# Editing a minibinder against a Flavobacteriaceae LTXXQ motif protein

The surface this binder covered was made of two helical stretches and the short loop between them. Leucines, an isoleucine, a valine and a methionine gave it a greasy middle, bordered by lysines, an arginine and a glutamate. It belonged to an LTXXQ motif family protein from Flavobacteriaceae, and the minibinder was 66 residues long. All structures and outcomes here were computed, and none was measured in an assay.

Target sequence: MKLQYLNFLLLGFLFLAPVDINAQDPYLQTENKTAEEIAIALTRDYQAELGMTVEQGSKFRQKVEEFQIRRQKIDKMDLPMPEKMVLMKKLSRQETAEIANILTNPQLRAYKRLKRSMQPEQVTIN

Starting binder: SSNASPEEIEKRMESMVENFMDEQPEEDVRKFIEPFKEIYGLSDEEWERIVKTAFERVKARRRAAQ

Computed backbone of the complex, before any changes:
């Protein structure tokens, strides 16, 4: 095999490497994780920044789990990725509206700010 | 894609209704999927027909499965 063809094969191999679209938003990861596991991780990470009470944290986890189940259903739909992302963003806005019933106004403002940095694919960045 | 055939649009809208109808009232599902009217370039009349048909078909399918 000529050296030129070997270089082509190496480039082709790199091109075929899996692309993990969840690298920017680890909470969109659904492979090998249940909605419950994701909700526990999200609640723990937000708890550190929001200072939620035990009761708020329990309600937050339950609500996040409900919405994670809905995101996993969207992911399995036979739709083009751009259309799935429209649904994901609408779902994220609906989640924030329901989280608003759990948090105080200062906590909710912090939640919205943190969501842009921690879960960027679930919000409009531009 | 925005180039979907009318038949594909109907199937996609039905799938969306099926996935969300159990979790919230019909009016809230309609708000949730509303962006797709513009995405698919549908008139008010086409949109209302397609969405109404999607709800009717999902409801009928569920009754048949009982």
């Amino acid at each position: 095999m000529k050296l030129q063809y070997l270089n082509f094969l190496l480039l082709g191999f790199l091109f075929l490497a899996p692309v993990d679209i969840n690298a920017q938003d680890p909470y969109l990861q659904t492979e090998n994780k249940t909605a419950e596991e994701i909700a526990i991780a999200l609640t723990r990470d937000y708890q550190a920044e929001l200072g939620m009470t035990v009761e708020q944290g329990s309600k937050f986890r339950q609500k996040v789990e409900e919405f994670q189940i809905r995101r996993q259903k969207i992911d399995k739909m036979d739709l083009p990725m751009p259309e799935k992302m429209v649904l994901m963003k609408k779902l994220s806005r609906q989640e924030t509206a329901e989280i608003a019933n759990i948090l105080t106004n200062p906590q909710l403002r912090a939640y919205k700010r943190l969501k842009r940095s921690m879960q960027p694919e679930q919000v409009t960045i531009n | 894609s925005s180039n979907a055939s009318p038949e594909e649009i109907e199937k996609r809208m039905e799938s969306m209704v099926e996935n969300f109808m159990d979790e919230q009232p019909e009016e809230d599902v309609r708000k949730f999927i509303e962006p797709f009217k513009e995405i698919y370039g549908l008139s008010d009349e086409e949109w209302e027909r397609i969405v109404k048909t999607a709800f009717e078909r999902v409801k009928a399918r569920r009754r048949a499965a009982q």

At the start, the binder's first helix ran along target R70 to E83, and its second lay against target E83 to L91. Each design was built from, and compared with, the best one so far, called the reference. Edits always refer to the binder.

## Design 1: F20Y, E23R and Q24N

Per the model, F20Y, E23R and Q24N together probably lowered affinity sharply. At the end of the first helix, F20 had rested on target I74, E23 had formed salt bridges with target R70 and K73, and Q24 had hydrogen-bonded to target Q94 from the following loop. Arginine at 23 would face positive charges, a plausible source of repulsion, but the variant had no reliable pose in which to check this.

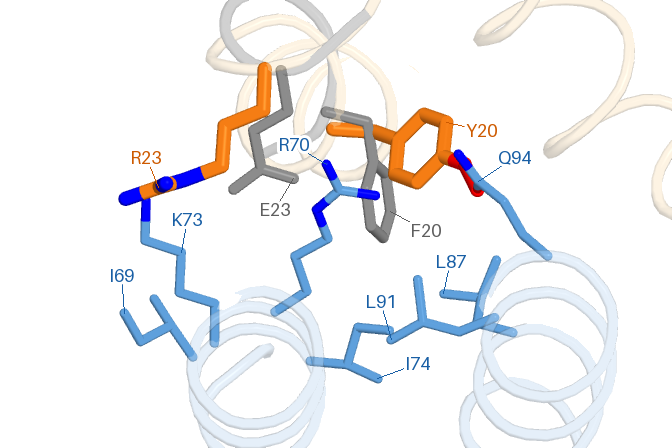
E23R and F20Y near target R70, K73 and I74, with old side chains in gray, new ones in orange and target residues in blue. Each close-up shows one of several predicted models, with close polar atoms joined by dashes; the text counts only contacts that most of the models share.

## Design 2: S1V, M16F, Q24E and F32N

With S1V, M16F, Q24E and F32N, predicted affinity was severely compromised. Binder S1 had only grazed the target, but M16 had lain against target M77, L79 and L87, and F32 against target L87, K90 and L91. The model could not place this variant with confidence. Small, polar asparagine seemed a poor partner for those leucines, though the other edits may have contributed.

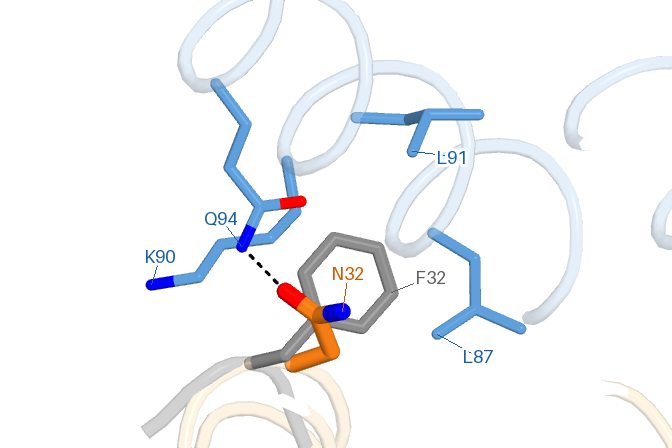
F32N beside target L87, K90, L91 and Q94.

## Design 3: M16F, N19H, E23R and F36H

Swapping in M16F, N19H, E23R and F36H was expected to leave a far weaker binder. Binder N19 had touched target M77, and F36, on the second helix, had covered target E83, V86 and L87. No dependable pose emerged. Bulk at 16, charge reversal at 23 and polarity at 36 were all possible causes.

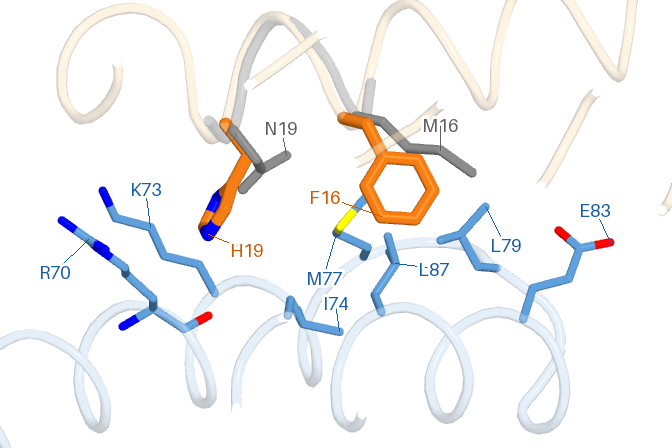
M16F and N19H laid onto the reference pose, near target K73, M77, L79 and L87.

## Design 4: E23L, F32A and F36H

E23L, F32A and F36H likely disfavored complex formation strongly in the model. The set removed the binder's charge partner for target R70 and K73, along with both phenylalanines flanking target L87. The binding mode was left uncertain, so the loss of salt bridges could not be separated from the loss of hydrophobic cover.

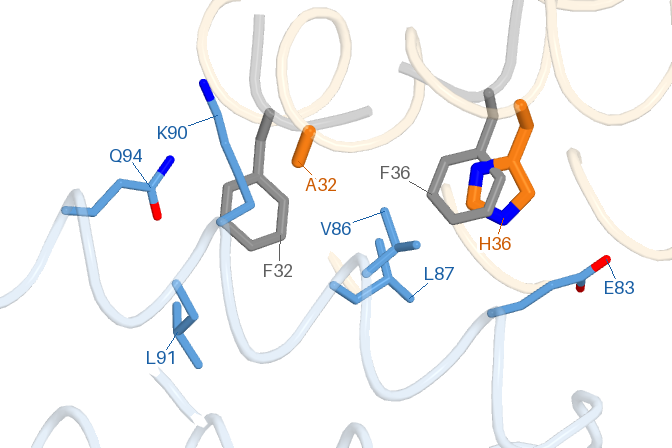
F32A and F36H near target V86, L87, K90 and L91.

## Design 5: R12I

The model indicated that R12I alone probably cut affinity steeply. On the first helix, R12 had lain across target L79 and P80 and formed a salt bridge with target E83. Isoleucine kept only L79. Binder F36 also lost its packing on target V86, and Y40 on target E83, which new contacts from N19 and F20 did not offset. Arginine apparently did double duty, its long stem covering the loop while its tip paired with the acid.

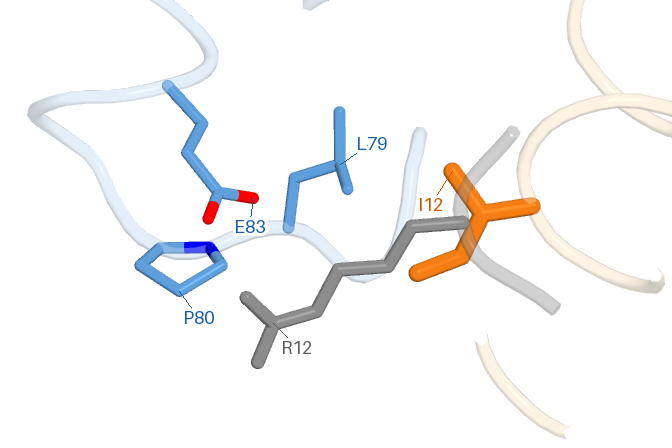
R12I beside target L79, P80 and E83.

## Design 6: F20Q, K31L, P35A and Y40W

For F20Q, K31L, P35A and Y40W, computed affinity was reduced. The binder settled into a different pose, with Q20 making no lasting contact. Position 31 traded a backbone hydrogen bond with target K90 for packing on V86, and position 35 moved from target V86 and K90 to M85 and K89. Y40 had hydrogen-bonded to target E83, whereas W40 lay against target R116 and bonded to it backbone to backbone. The new contacts seemed a poor substitute for the original fit.

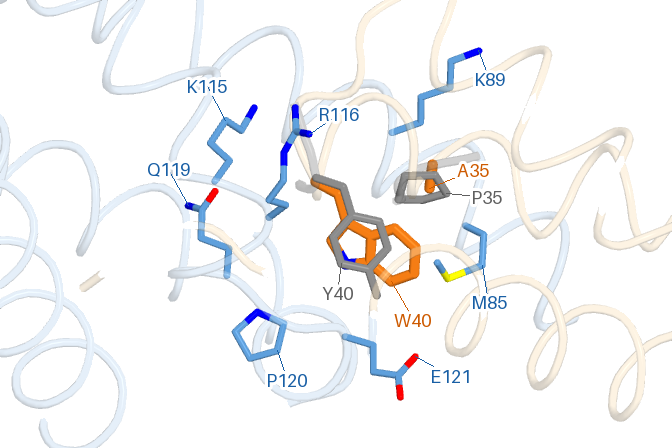
Y40W and P35A near target M85, K89 and R116, with the old binder laid onto the new pose.

## Design 7: R12I, N19I, Q24E and F32E

Introducing R12I, N19I, Q24E and F32E was predicted to weaken the binder greatly. No trustworthy pose was found. Glutamate at 32 would put a charge beside target L87 and L91, but R12I had been very costly alone, so the result said little about the other edits.

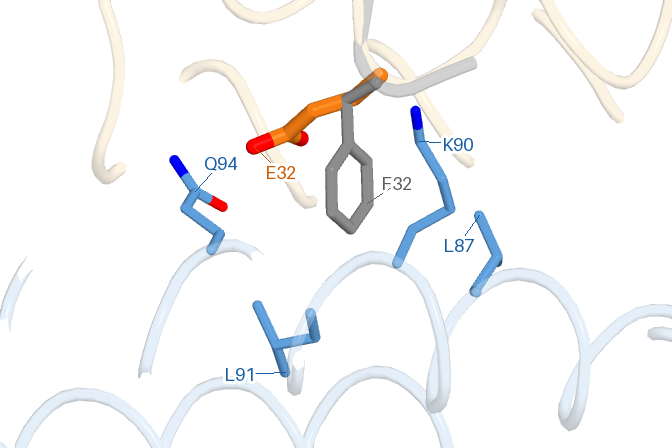
F32E laid onto the reference pose beside target L87, K90 and L91.

## Design 8: N19Y, E23D and F32W

N19Y, E23D and F32W likely made the modelled complex much less favorable. Binder Y19 touched target K73 as well as M77, and W32 met the same residues as F32. The shorter D23 kept the salt bridge to target R70 but lost the one to K73. Crowding by the larger rings was possible, but these modest contact changes did not explain so large a drop.

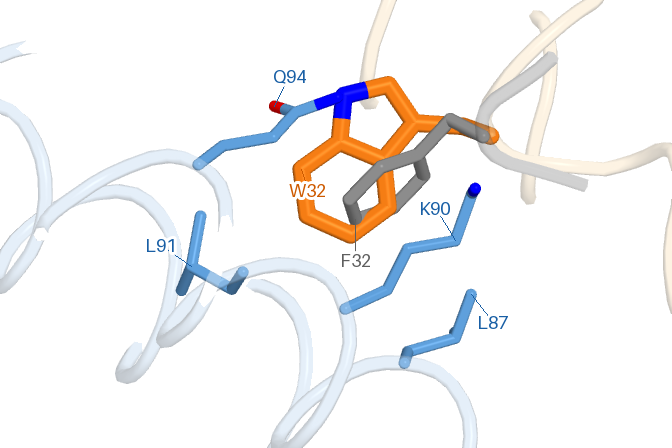
F32W against target L87, K90 and L91.

## Design 9: V29I

According to the model, V29I probably did not alter affinity. This second-helix position made no sustained contact with the target as either valine or isoleucine, so the extra carbon had little to act on. The edit was not kept.

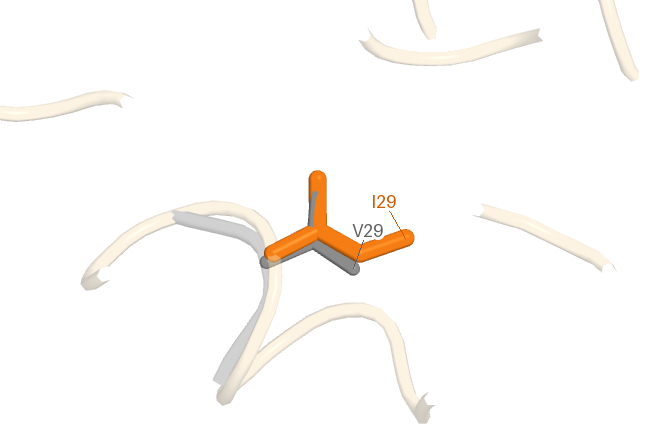
V29I, with no target residue close enough to draw.

## Design 10: I39L

Predicted affinity for I39L was essentially unaltered. Late in the second helix, isoleucine had touched target V86, while leucine touched target E83 instead. It looked like an even trade between similar side chains, and the reference stood.

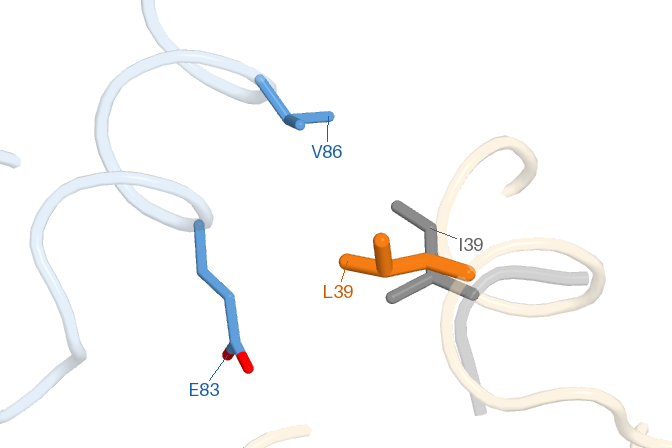
I39L beside target E83 and V86.

## Design 11: R62K

Swapping in R62K was expected to give about an equally good binder. The position sat on the third helix, off the interface, and stayed positively charged. Binder F20 picked up target R70 without evident benefit, and the edit was set aside.

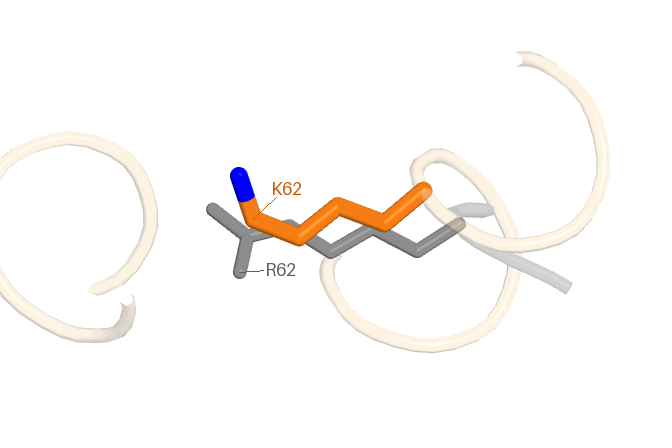
R62K, with no target residue near enough to show.

## Design 12: M13I, S15I and F32L

M13I, S15I and F32L likely favored complex formation in the model, and this design became the reference. On the first helix, S15 had only brushed target M77, whereas I15 packed against both M77 and L79. L32 preserved the contacts with target L87, K90 and L91, and position 13 remained off the interface.

Nearby, binder M16 shifted from target M77 to E83, N19 gained a backbone hydrogen bond to target K73, and Q24 came to rest on target R70. Binder E23 lost its bridge to R70, and Y40 its packing on E83. Better hydrophobic cover of the loop was an appealing explanation, but none of the edits was tested alone.

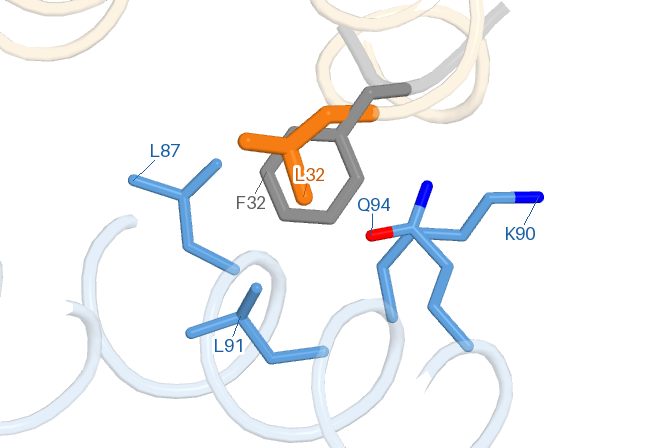
F32L against target L87, K90 and L91.

## Design 13: N19D

Per the model, N19D probably lowered affinity. Aspartate kept the backbone hydrogen bond to target K73 and the packing on target M77, but no longer packed on K73. It formed no salt bridge with that lysine, so it may have brought a charge against the methionine for little return.

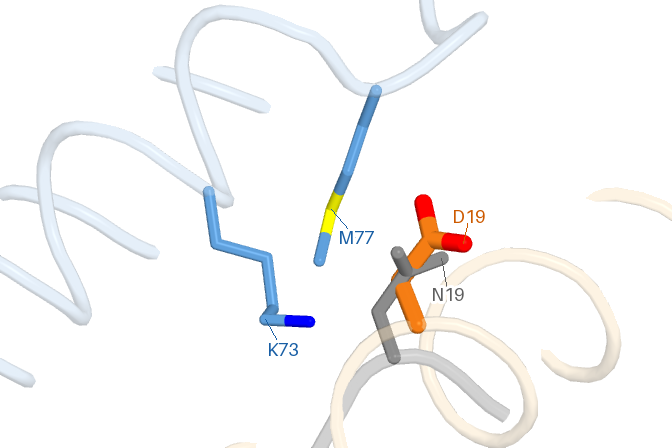
N19D beside target K73 and M77.

## Design 14: N19G

With N19G, predicted affinity improved, making this the new reference. Glycine gave up the packing on target K73 and M77 and kept only the backbone hydrogen bond to K73. Lost contacts did not by themselves explain a gain. One reading, consistent with the aspartate result, was that a side chain here hindered the helix's close approach.

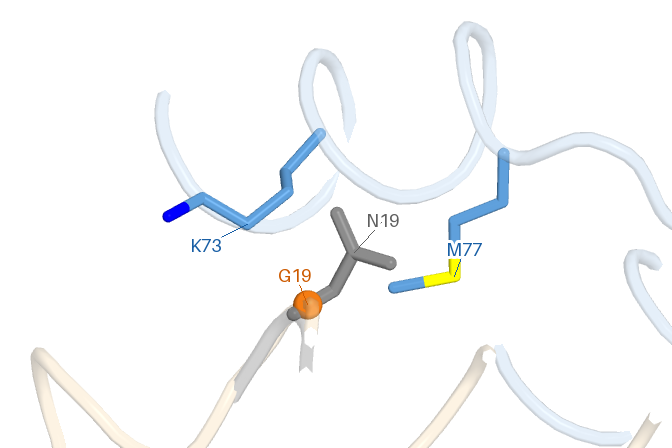
N19G beside target K73 and M77.

## Design 15: V29I, F36L, I39L and R62K

Bringing in V29I, F36L, I39L and R62K was predicted to give a stronger binder, and all were carried forward. Binder L36 kept target E83 and V86 but let go of L87. L39 now reached both E83 and V86, and Y40 regained its packing on E83. Positions 29 and 62 stayed off the interface.

The edits other than F36L had each been neutral on the starting design. That hinted that the smaller residue at 36 let its neighbors settle, although the combination or the changed background could also have been responsible.

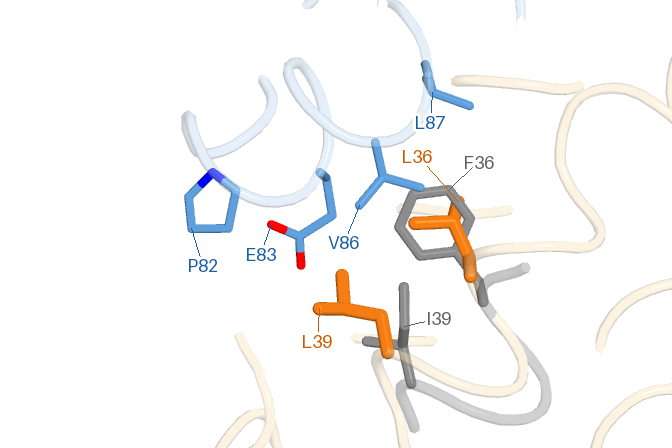
F36L and I39L near target E83, V86 and L87.

## Design 16: R12A, I15L, E23D and P35R

R12A, I15L, E23D and P35R likely disfavored the modelled complex heavily. Binder A12 lost the salt bridge to target E83 and hardly reached L79, echoing R12I. L15 only skimmed target M77 and D78, while D23 kept the bridge to target K73. R35 gave up proline's packing on target K90 and sat near the like-charged target R93, and binder L39 lost target V86. Both weaker packing and repulsion may have contributed.

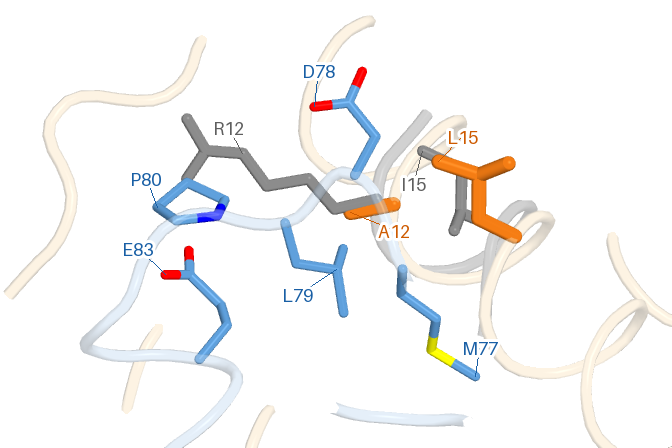
I15L and R12A near target M77, D78, L79, P80 and E83.

## What the target wanted

Design 15 was the best overall, with a confidently modelled interface and predicted binding far better than at the start. It carried M13I, S15I, N19G, V29I, F32L, F36L, I39L and R62K.

Final binder: SSNASPEEIEKRIEIMVEGFMDEQPEEDIRKLIEPLKELYGLSDEEWERIVKTAFERVKARKRAAQ

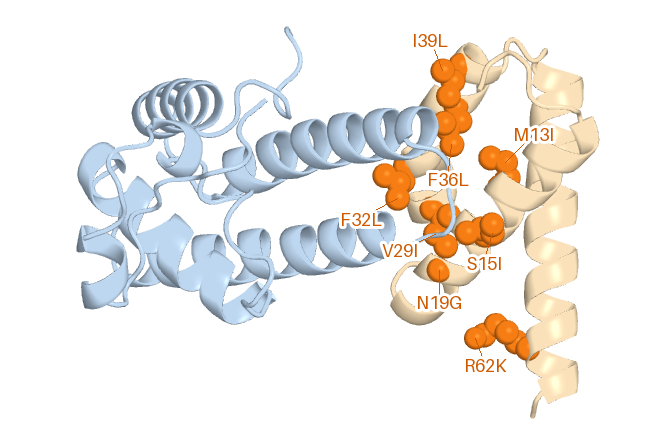
The final complex, with the target in pale blue, the binder in pale orange and side chains that differ from the start as orange spheres.

On the binder's first helix, the predictions favored arginine at 12, spanning the target's loop and pairing with E83, and glycine at 19, its backbone bonded to target K73. Single edits supported both choices. The best design also placed hydrophobic I15, M16 and F20 over the patch formed by target I74, M77, L79 and L87, with E23 meeting the charge of target K73.

On the second helix, the predictions favored medium-sized hydrophobic side chains, with leucine at 32 against target L87, K90 and L91, and leucines at 36 and 39 against target E83 and V86. Binder P35 rested on target K90, and Y40 hydrogen-bonded to target E83.

The clearest things to avoid were losing the arginine at 12 and putting aspartate at 19. On the weaker evidence of combined edits, the predictions also argued against polar, tiny or oversized residues at 32, histidine at 36, and positive charges at 23 or 35, where the target offered positive charges of its own.